User: The target is an XRE family DNA-binding transcriptional regulator from Alicyclobacillus sacchari: MSDVFGRKLRAFRKLKNLTQIELAEKLAVSVAIVGSLERGTRVPTPQLVGEISRILQVSEDELFGRSASDVVGNDDTQARRNVR

The starting nanobody is: QVQLVESGGGLVQAGGSLRLSCTASGRTSGIDIMAWFRQAPGKERDRVSAIIIEYDYTWYHDSVKGRFTISRDNAKNTVYLQMNSLKPEDTAVYYCAAAMNSYFADPDYFDYWGQGTQVTVSS

Computed backbone of the complex, before any changes:
Amino acid sequence: MSDVFGRKLRAFRKLKNLTQIELAEKLAVSVAIVGSLERGTRVPTPQLVGEISRILQVSEDELFGRSASDVVGNDDTQARRNVR
Amino acid sequence: QVQLVESGGGLVQAGGSLRLSCTASGRTSGIDIMAWFRQAPGKERDRVSAIIIEYDYTWYHDSVKGRFTISRDNAKNTVYLQMNSLKPEDTAVYYCAAAMNSYFADPDYFDYWGQGTQVTVSS
Repeated sequence: MSDVFGRKLRAFRKLKNLTQIELAEKLAVSVAIVGSLERGTRVPTPQLVGEISRILQVSEDELFGRSASDVVGNDDTQARRNVR
Repeated sequence: QVQLVESGGGLVQAGGSLRLSCTASGRTSGIDIMAWFRQAPGKERDRVSAIIIEYDYTWYHDSVKGRFTISRDNAKNTVYLQMNSLKPEDTAVYYCAAAMNSYFADPDYFDYWGQGTQVTVSS
């Protein structure tokens, strides 16, 4: 239960073909922060969750395992930047 | 601990279709992601497609988007790559790979690999 975010983060990062270093660069954080988030030894801030959601194009609800069935396919229109 | 066996490769004319299968056996319940890679002679191995086993989220390399479809069976032990509108540049050895949901596995690599299956697309 407490590891849901970390496991989802790792799965989606790997799905998007990113290494931990590459994700850390995109988030402007150390790779150690990404590693600890994925292992579940660090709790992400709301701001960091938002950045992760934007970079991976995955909703915050999906990252926390709350609402996989409600995912809307607005990610393909993200270029308009009116959809958070 | 996990074995991956590919099948379905062969010779096909340009514009044709093939369906690759990869069956996982062993301790498969820990698999997070399965993927298809390919390697043409003299080239590096490239990732073609991937799927998160539990939730069916998929990824495609731009060169195959719209032509290839990755899917899985209900038991989540077999993944498929449906390859349509094949082109000569799709000729390669196709490999199945699996990444485990384990804190002890390398976080950036796939942990298990199949032996590969040849796909040859003739014009």

Where does it sit?

Expert: Mainly along the target helix bearing R7 to L15 and the loop after it, numbering each chain sequentially. The binder's CDR2 covers target F12 and L15, while CDR3 meets the basic R7, R10, R13 and K14. All structures and binding outcomes here are computational estimates, with nothing measured.

User: What does F104I+Y109G do in CDR3?

Expert: Computed binding goes up, and this candidate becomes the parent. Position 104 has no stable contact either way, and G109 keeps the backbone hydrogen bond to target K14, which needs no side chain. The binder repositions, but the contacts don't explain the gain.

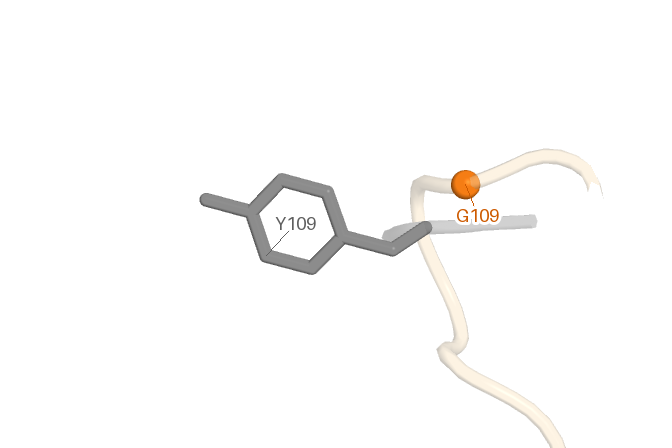
Y109G, with no target residue near enough to draw; close-ups show old side chains gray, new ones orange and target residues blue. In every panel, a dashed line is a polar contact in that particular model; the text follows the consensus of the predictions, so the two can differ.

User: And T58P+N101S+P107D?

Expert: Predicted affinity falls. In CDR3, P107 hydrogen-bonds through its backbone to target R13 and packs against Q20, whereas D107 only grazes the basic residues, despite its complementary charge. P58 and S101 replace marginal contacts with even less. The parent stays.

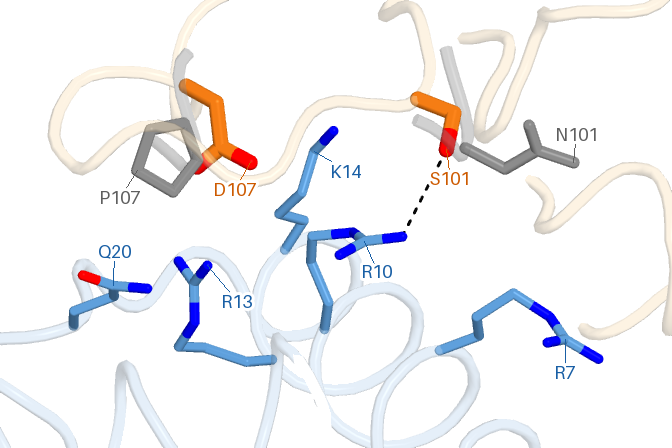
P107D and N101S with target R7, R10, R13, K14 and Q20.

User: How about Y57W+W59V+Y103E?

Expert: The modelled interface deteriorates sharply. In CDR2, W57 preserves the tyrosine's contacts, but the small V59 reaches only target L15, giving up K16 and N17. That lost coverage may outweigh the new salt bridge from E103 to target R10.

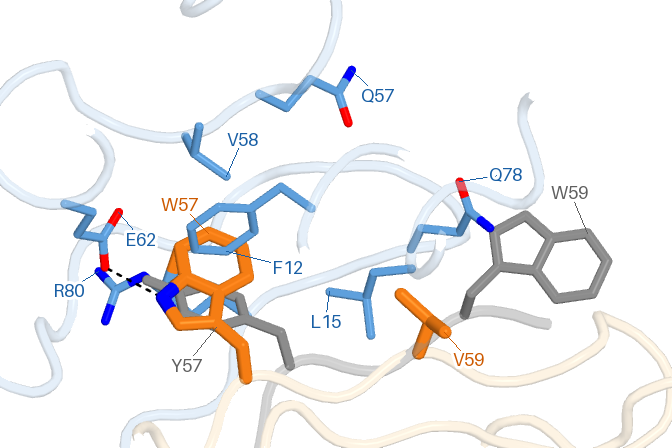
Y57W and W59V near target F12, L15 and E62.

User: What happens with I51R+S102A?

Expert: Computed binding is essentially unchanged, so the parent stands. Position 51 skims target L15 as either residue, and A102 only brushes target R10. Both seem peripheral.

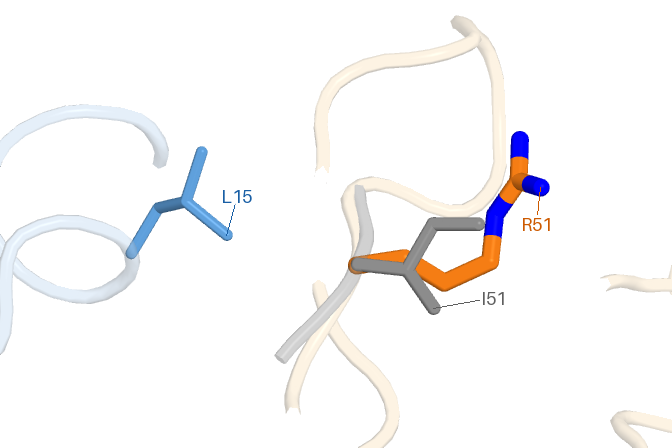
I51R beside target L15.

User: What about I52L+Y55N+A99L?

Expert: This is a better predicted binder and the new parent. In CDR3, L99 packs against target R10 and K14, whose long aliphatic stems can suit a leucine. L52 holds target F12 and L15 but releases A11. N55 gives up the tyrosine's contacts with target K8, which now pairs with binder E54. No mutation can take sole credit.

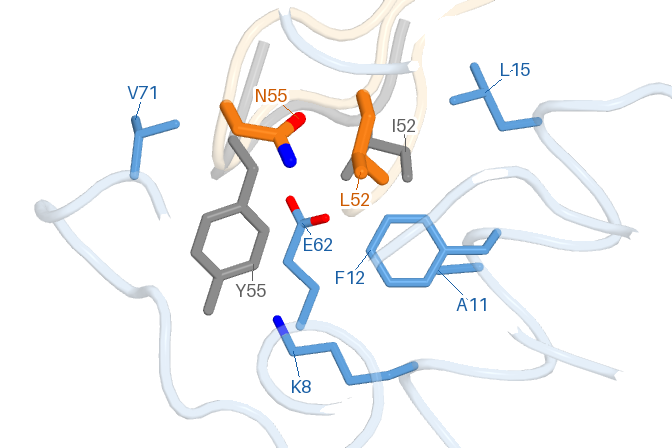
I52L and Y55N near target K8, A11, F12 and L15.

User: And D108G+G109P?

Expert: Predicted affinity falls steeply. Binder D108 forms a salt bridge with target R13, packs on T19 and hydrogen-bonds to K14 and the Q20 backbone; glycine retains none of this. P109, which has no backbone NH, loses the bond to target K14.

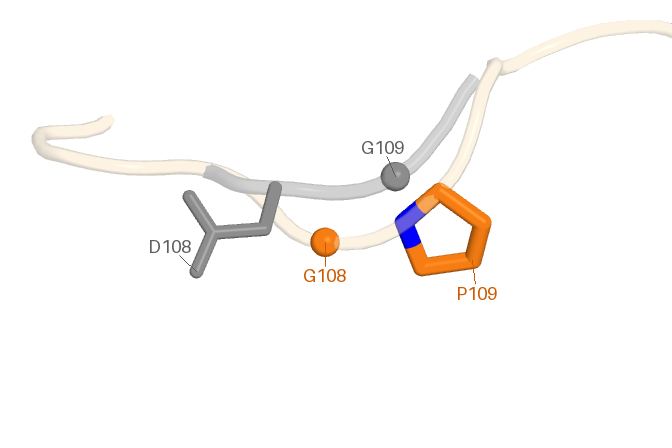
D108G and G109P, with the old binder overlaid on the new pose and no target residue near enough to draw.

User: How does E54W+N101G+F110Y fare?

Expert: The modelled interface improves, making this the parent. W54 trades a salt bridge with target K8 for broad packing over K8, A11, F12 and D70, plus a hydrogen bond to D70. Y110 settles against target K14. G101 loses a backbone bond to target R7, which pairs with binder D32 instead. The added aromatic packing plausibly helps.

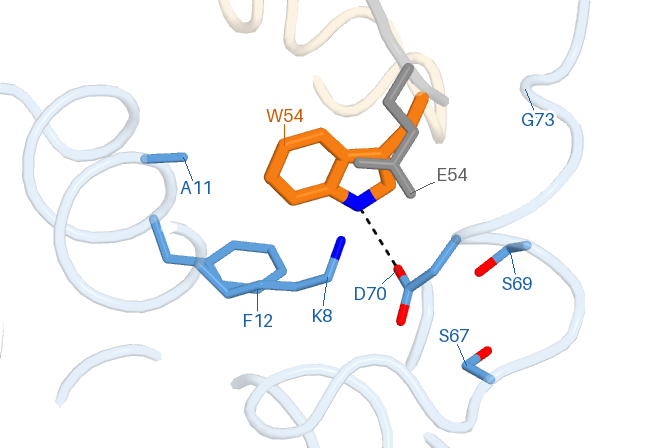
E54W among target K8, A11, F12 and D70.

User: What does D32A+D56G+M100R do?

Expert: It is predicted to bind more weakly. In CDR1, A32 cannot keep the salt bridge to target R7. R100 loses the backbone bond to target R10 and brings positive charge toward a basic helix. Position 56 has no lasting contact before or after.

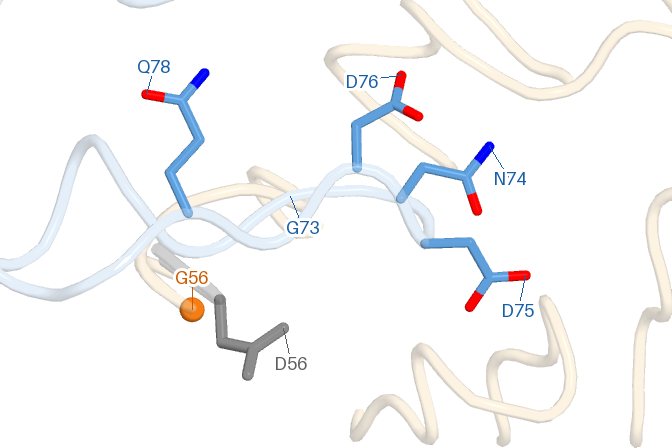
D56G near target G73, N74, D75, D76 and Q78.

User: And Y57W+S102Y+D108V?

Expert: Computed binding drops a long way. The uncharged V108 merely grazes target K14, and the aspartate's polar network disappears. W57 still covers target F12 and L15, exchanging R80 and R81 for V58, while Y102 finds no partner. Losing D108 is the likeliest cause.

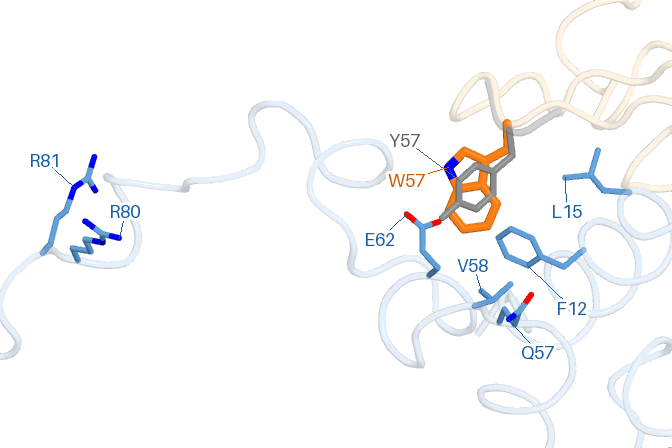
Y57W with target F12, L15, V58, R80 and R81.

User: What about G101A+I104V+D108R?

Expert: This is a far poorer predicted binder. R108 reverses the charge facing target R13 and holds no contact. A101 gains packing on target R7, but the shorter V104 loosens from R10. With glycine, valine and arginine all losing the contacts at 108, the carboxylate appears important.

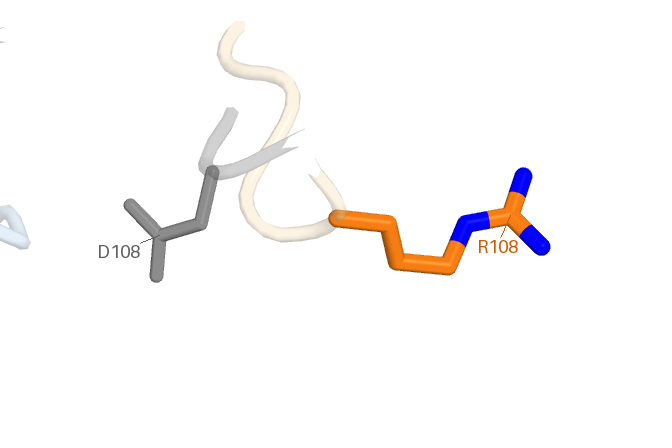
D108R, with the old binder overlaid on the new pose and no target residue near enough to draw.

User: How about Y57P+Y103R+Y110W?

Expert: Predicted affinity falls. P57 only brushes target F12 and L15, where tyrosine packs firmly and also reaches R80 and R81. R103 adds a bond to the target R39 backbone and W110 stays on target K14, so the loss probably centres on 57.

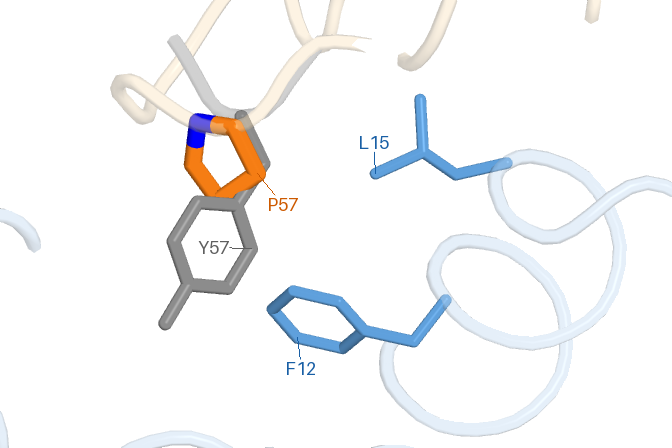
Y57P with target F12 and L15, the old binder overlaid on the new pose.

User: And I33V+A50I+D56Q?

Expert: The modelled interface deteriorates badly. In CDR1, I33 spans target A11, K14 and L15, but valine reaches only A11. I50 now presses on target L15 and Q56 on A79, yet binder R47 loses its bond to the L15 backbone and W59 leaves K16 and N17. Redistributing bulk around L15 may unseat these neighbours.

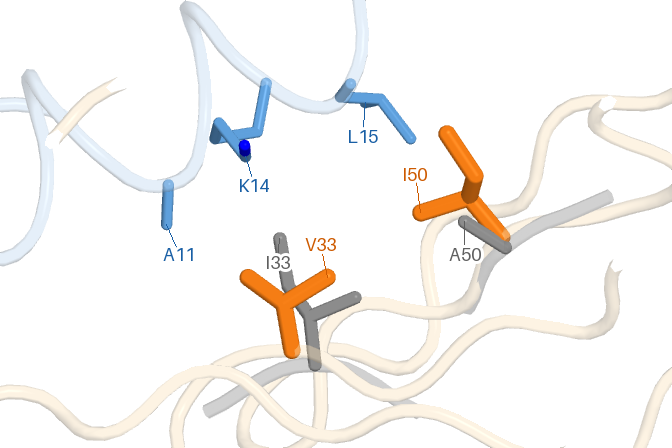
I33V and A50I around target A11, K14 and L15.

User: What comes of D56T+Y103K+Y110R?

Expert: It is predicted to bind much more weakly. Y103 rests on target R39 and Y110 on target K14, and neither replacement keeps its contact. T56, like the aspartate, stays unengaged. Charge repulsion may contribute, although arginine at 103 does retain R39 in the earlier candidate.

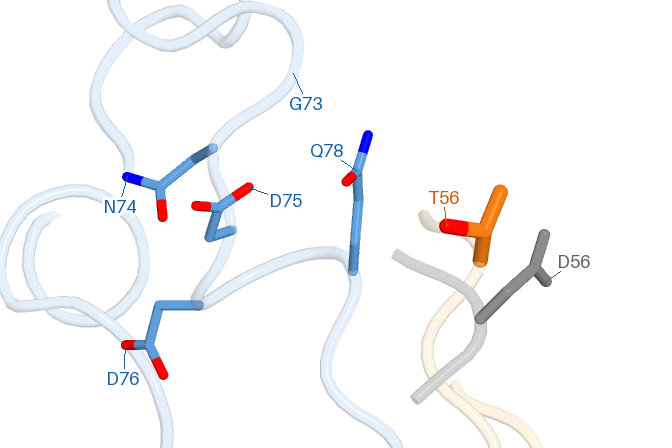
D56T near target G73, N74, D75, D76 and Q78.

User: What about L52F+N55H+Y57I?

Expert: Computed binding goes down markedly. F52 keeps target F12 but loses L15, and I57 gives up target R80 and R81. H55 gains hydrogen bonds to target S69 and D70, but the binder shifts and W54 comes off target K8 and A11. The new bonds seem a poor exchange for that packing.

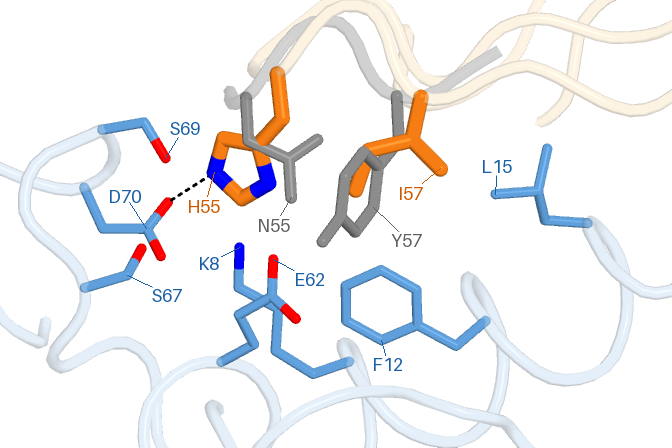
Y57I and N55H near target F12, L15, S69 and D70.

User: And L99A+P107L?

Expert: This is a poorer predicted binder. A99 is too short to reproduce the leucine's packing on target R10 and K14. L107 keeps target R13 and Q20 but loses the backbone bond to R10, as does binder M100, suggesting that CDR3 sits less snugly.

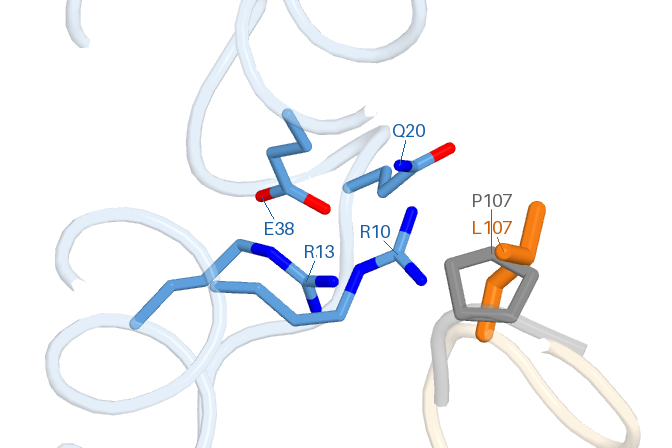
P107L with target R10, R13, Q20 and E38.

User: What does W54K+I104L+P107D do?

Expert: Predicted affinity falls heavily. K54 abandons the tryptophan's whole patch, barely reaching target N74, and L104 loosens from target R10. D107 forms a salt bridge with target R13, but D108 loses its own, so that pairing is only relocated.

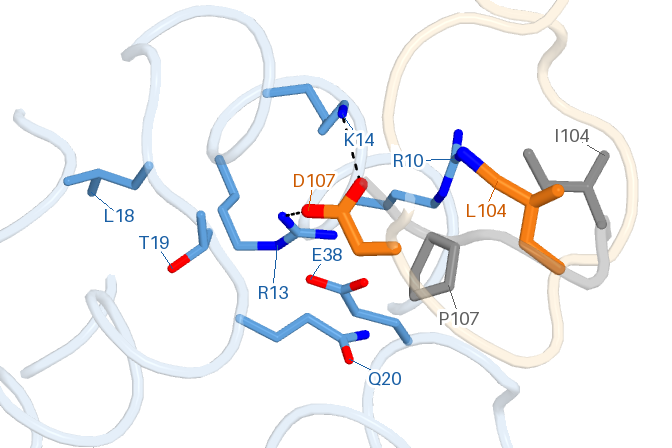
P107D and I104L near target R10, R13, K14 and Q20.

User: Which design comes out best overall?

Expert: The parent carrying I52L+E54W+Y55N+A99L+N101G+F104I+Y109G+F110Y. It is predicted to bind much more tightly than the start, with a confidently modelled interface.

Its sequence is: QVQLVESGGGLVQAGGSLRLSCTASGRTSGIDIMAWFRQAPGKERDRVSAILIWNDYTWYHDSVKGRFTISRDNAKNTVYLQMNSLKPEDTAVYYCAALMGSYIADPDGYDYWGQGTQVTVSS

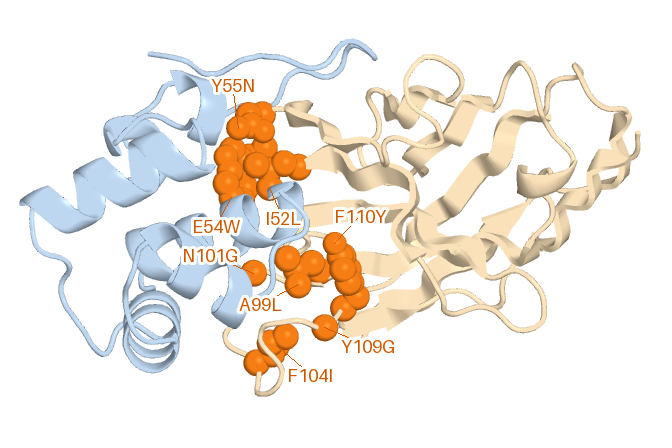
The final complex, with the target pale blue, the binder pale orange and side chains that differ from the start as orange spheres.

User: So what does this target want from a binder?

Expert: The predictions favor close hydrophobic coverage of target A11, F12 and L15, using aliphatic I33 and L52 and aromatic W54, Y57 and W59. Framework R47 hydrogen-bonds to the target backbone alongside.

On the basic face, they favor acids at 108 and 32, opposite target R13 and R7. Binder L99, I104, Y103 and Y110 lie against target arginine and lysine side chains, while P107 and G109 supply backbone hydrogen bonds.

They disfavor replacing D108, shrinking the packing residues, rearranging bulk around target L15, and trading broad packing for an isolated polar bond. Added positive charge in CDR3 also accompanies weaker computed binding. Because the mutations come in groups, each single-position preference remains an inference.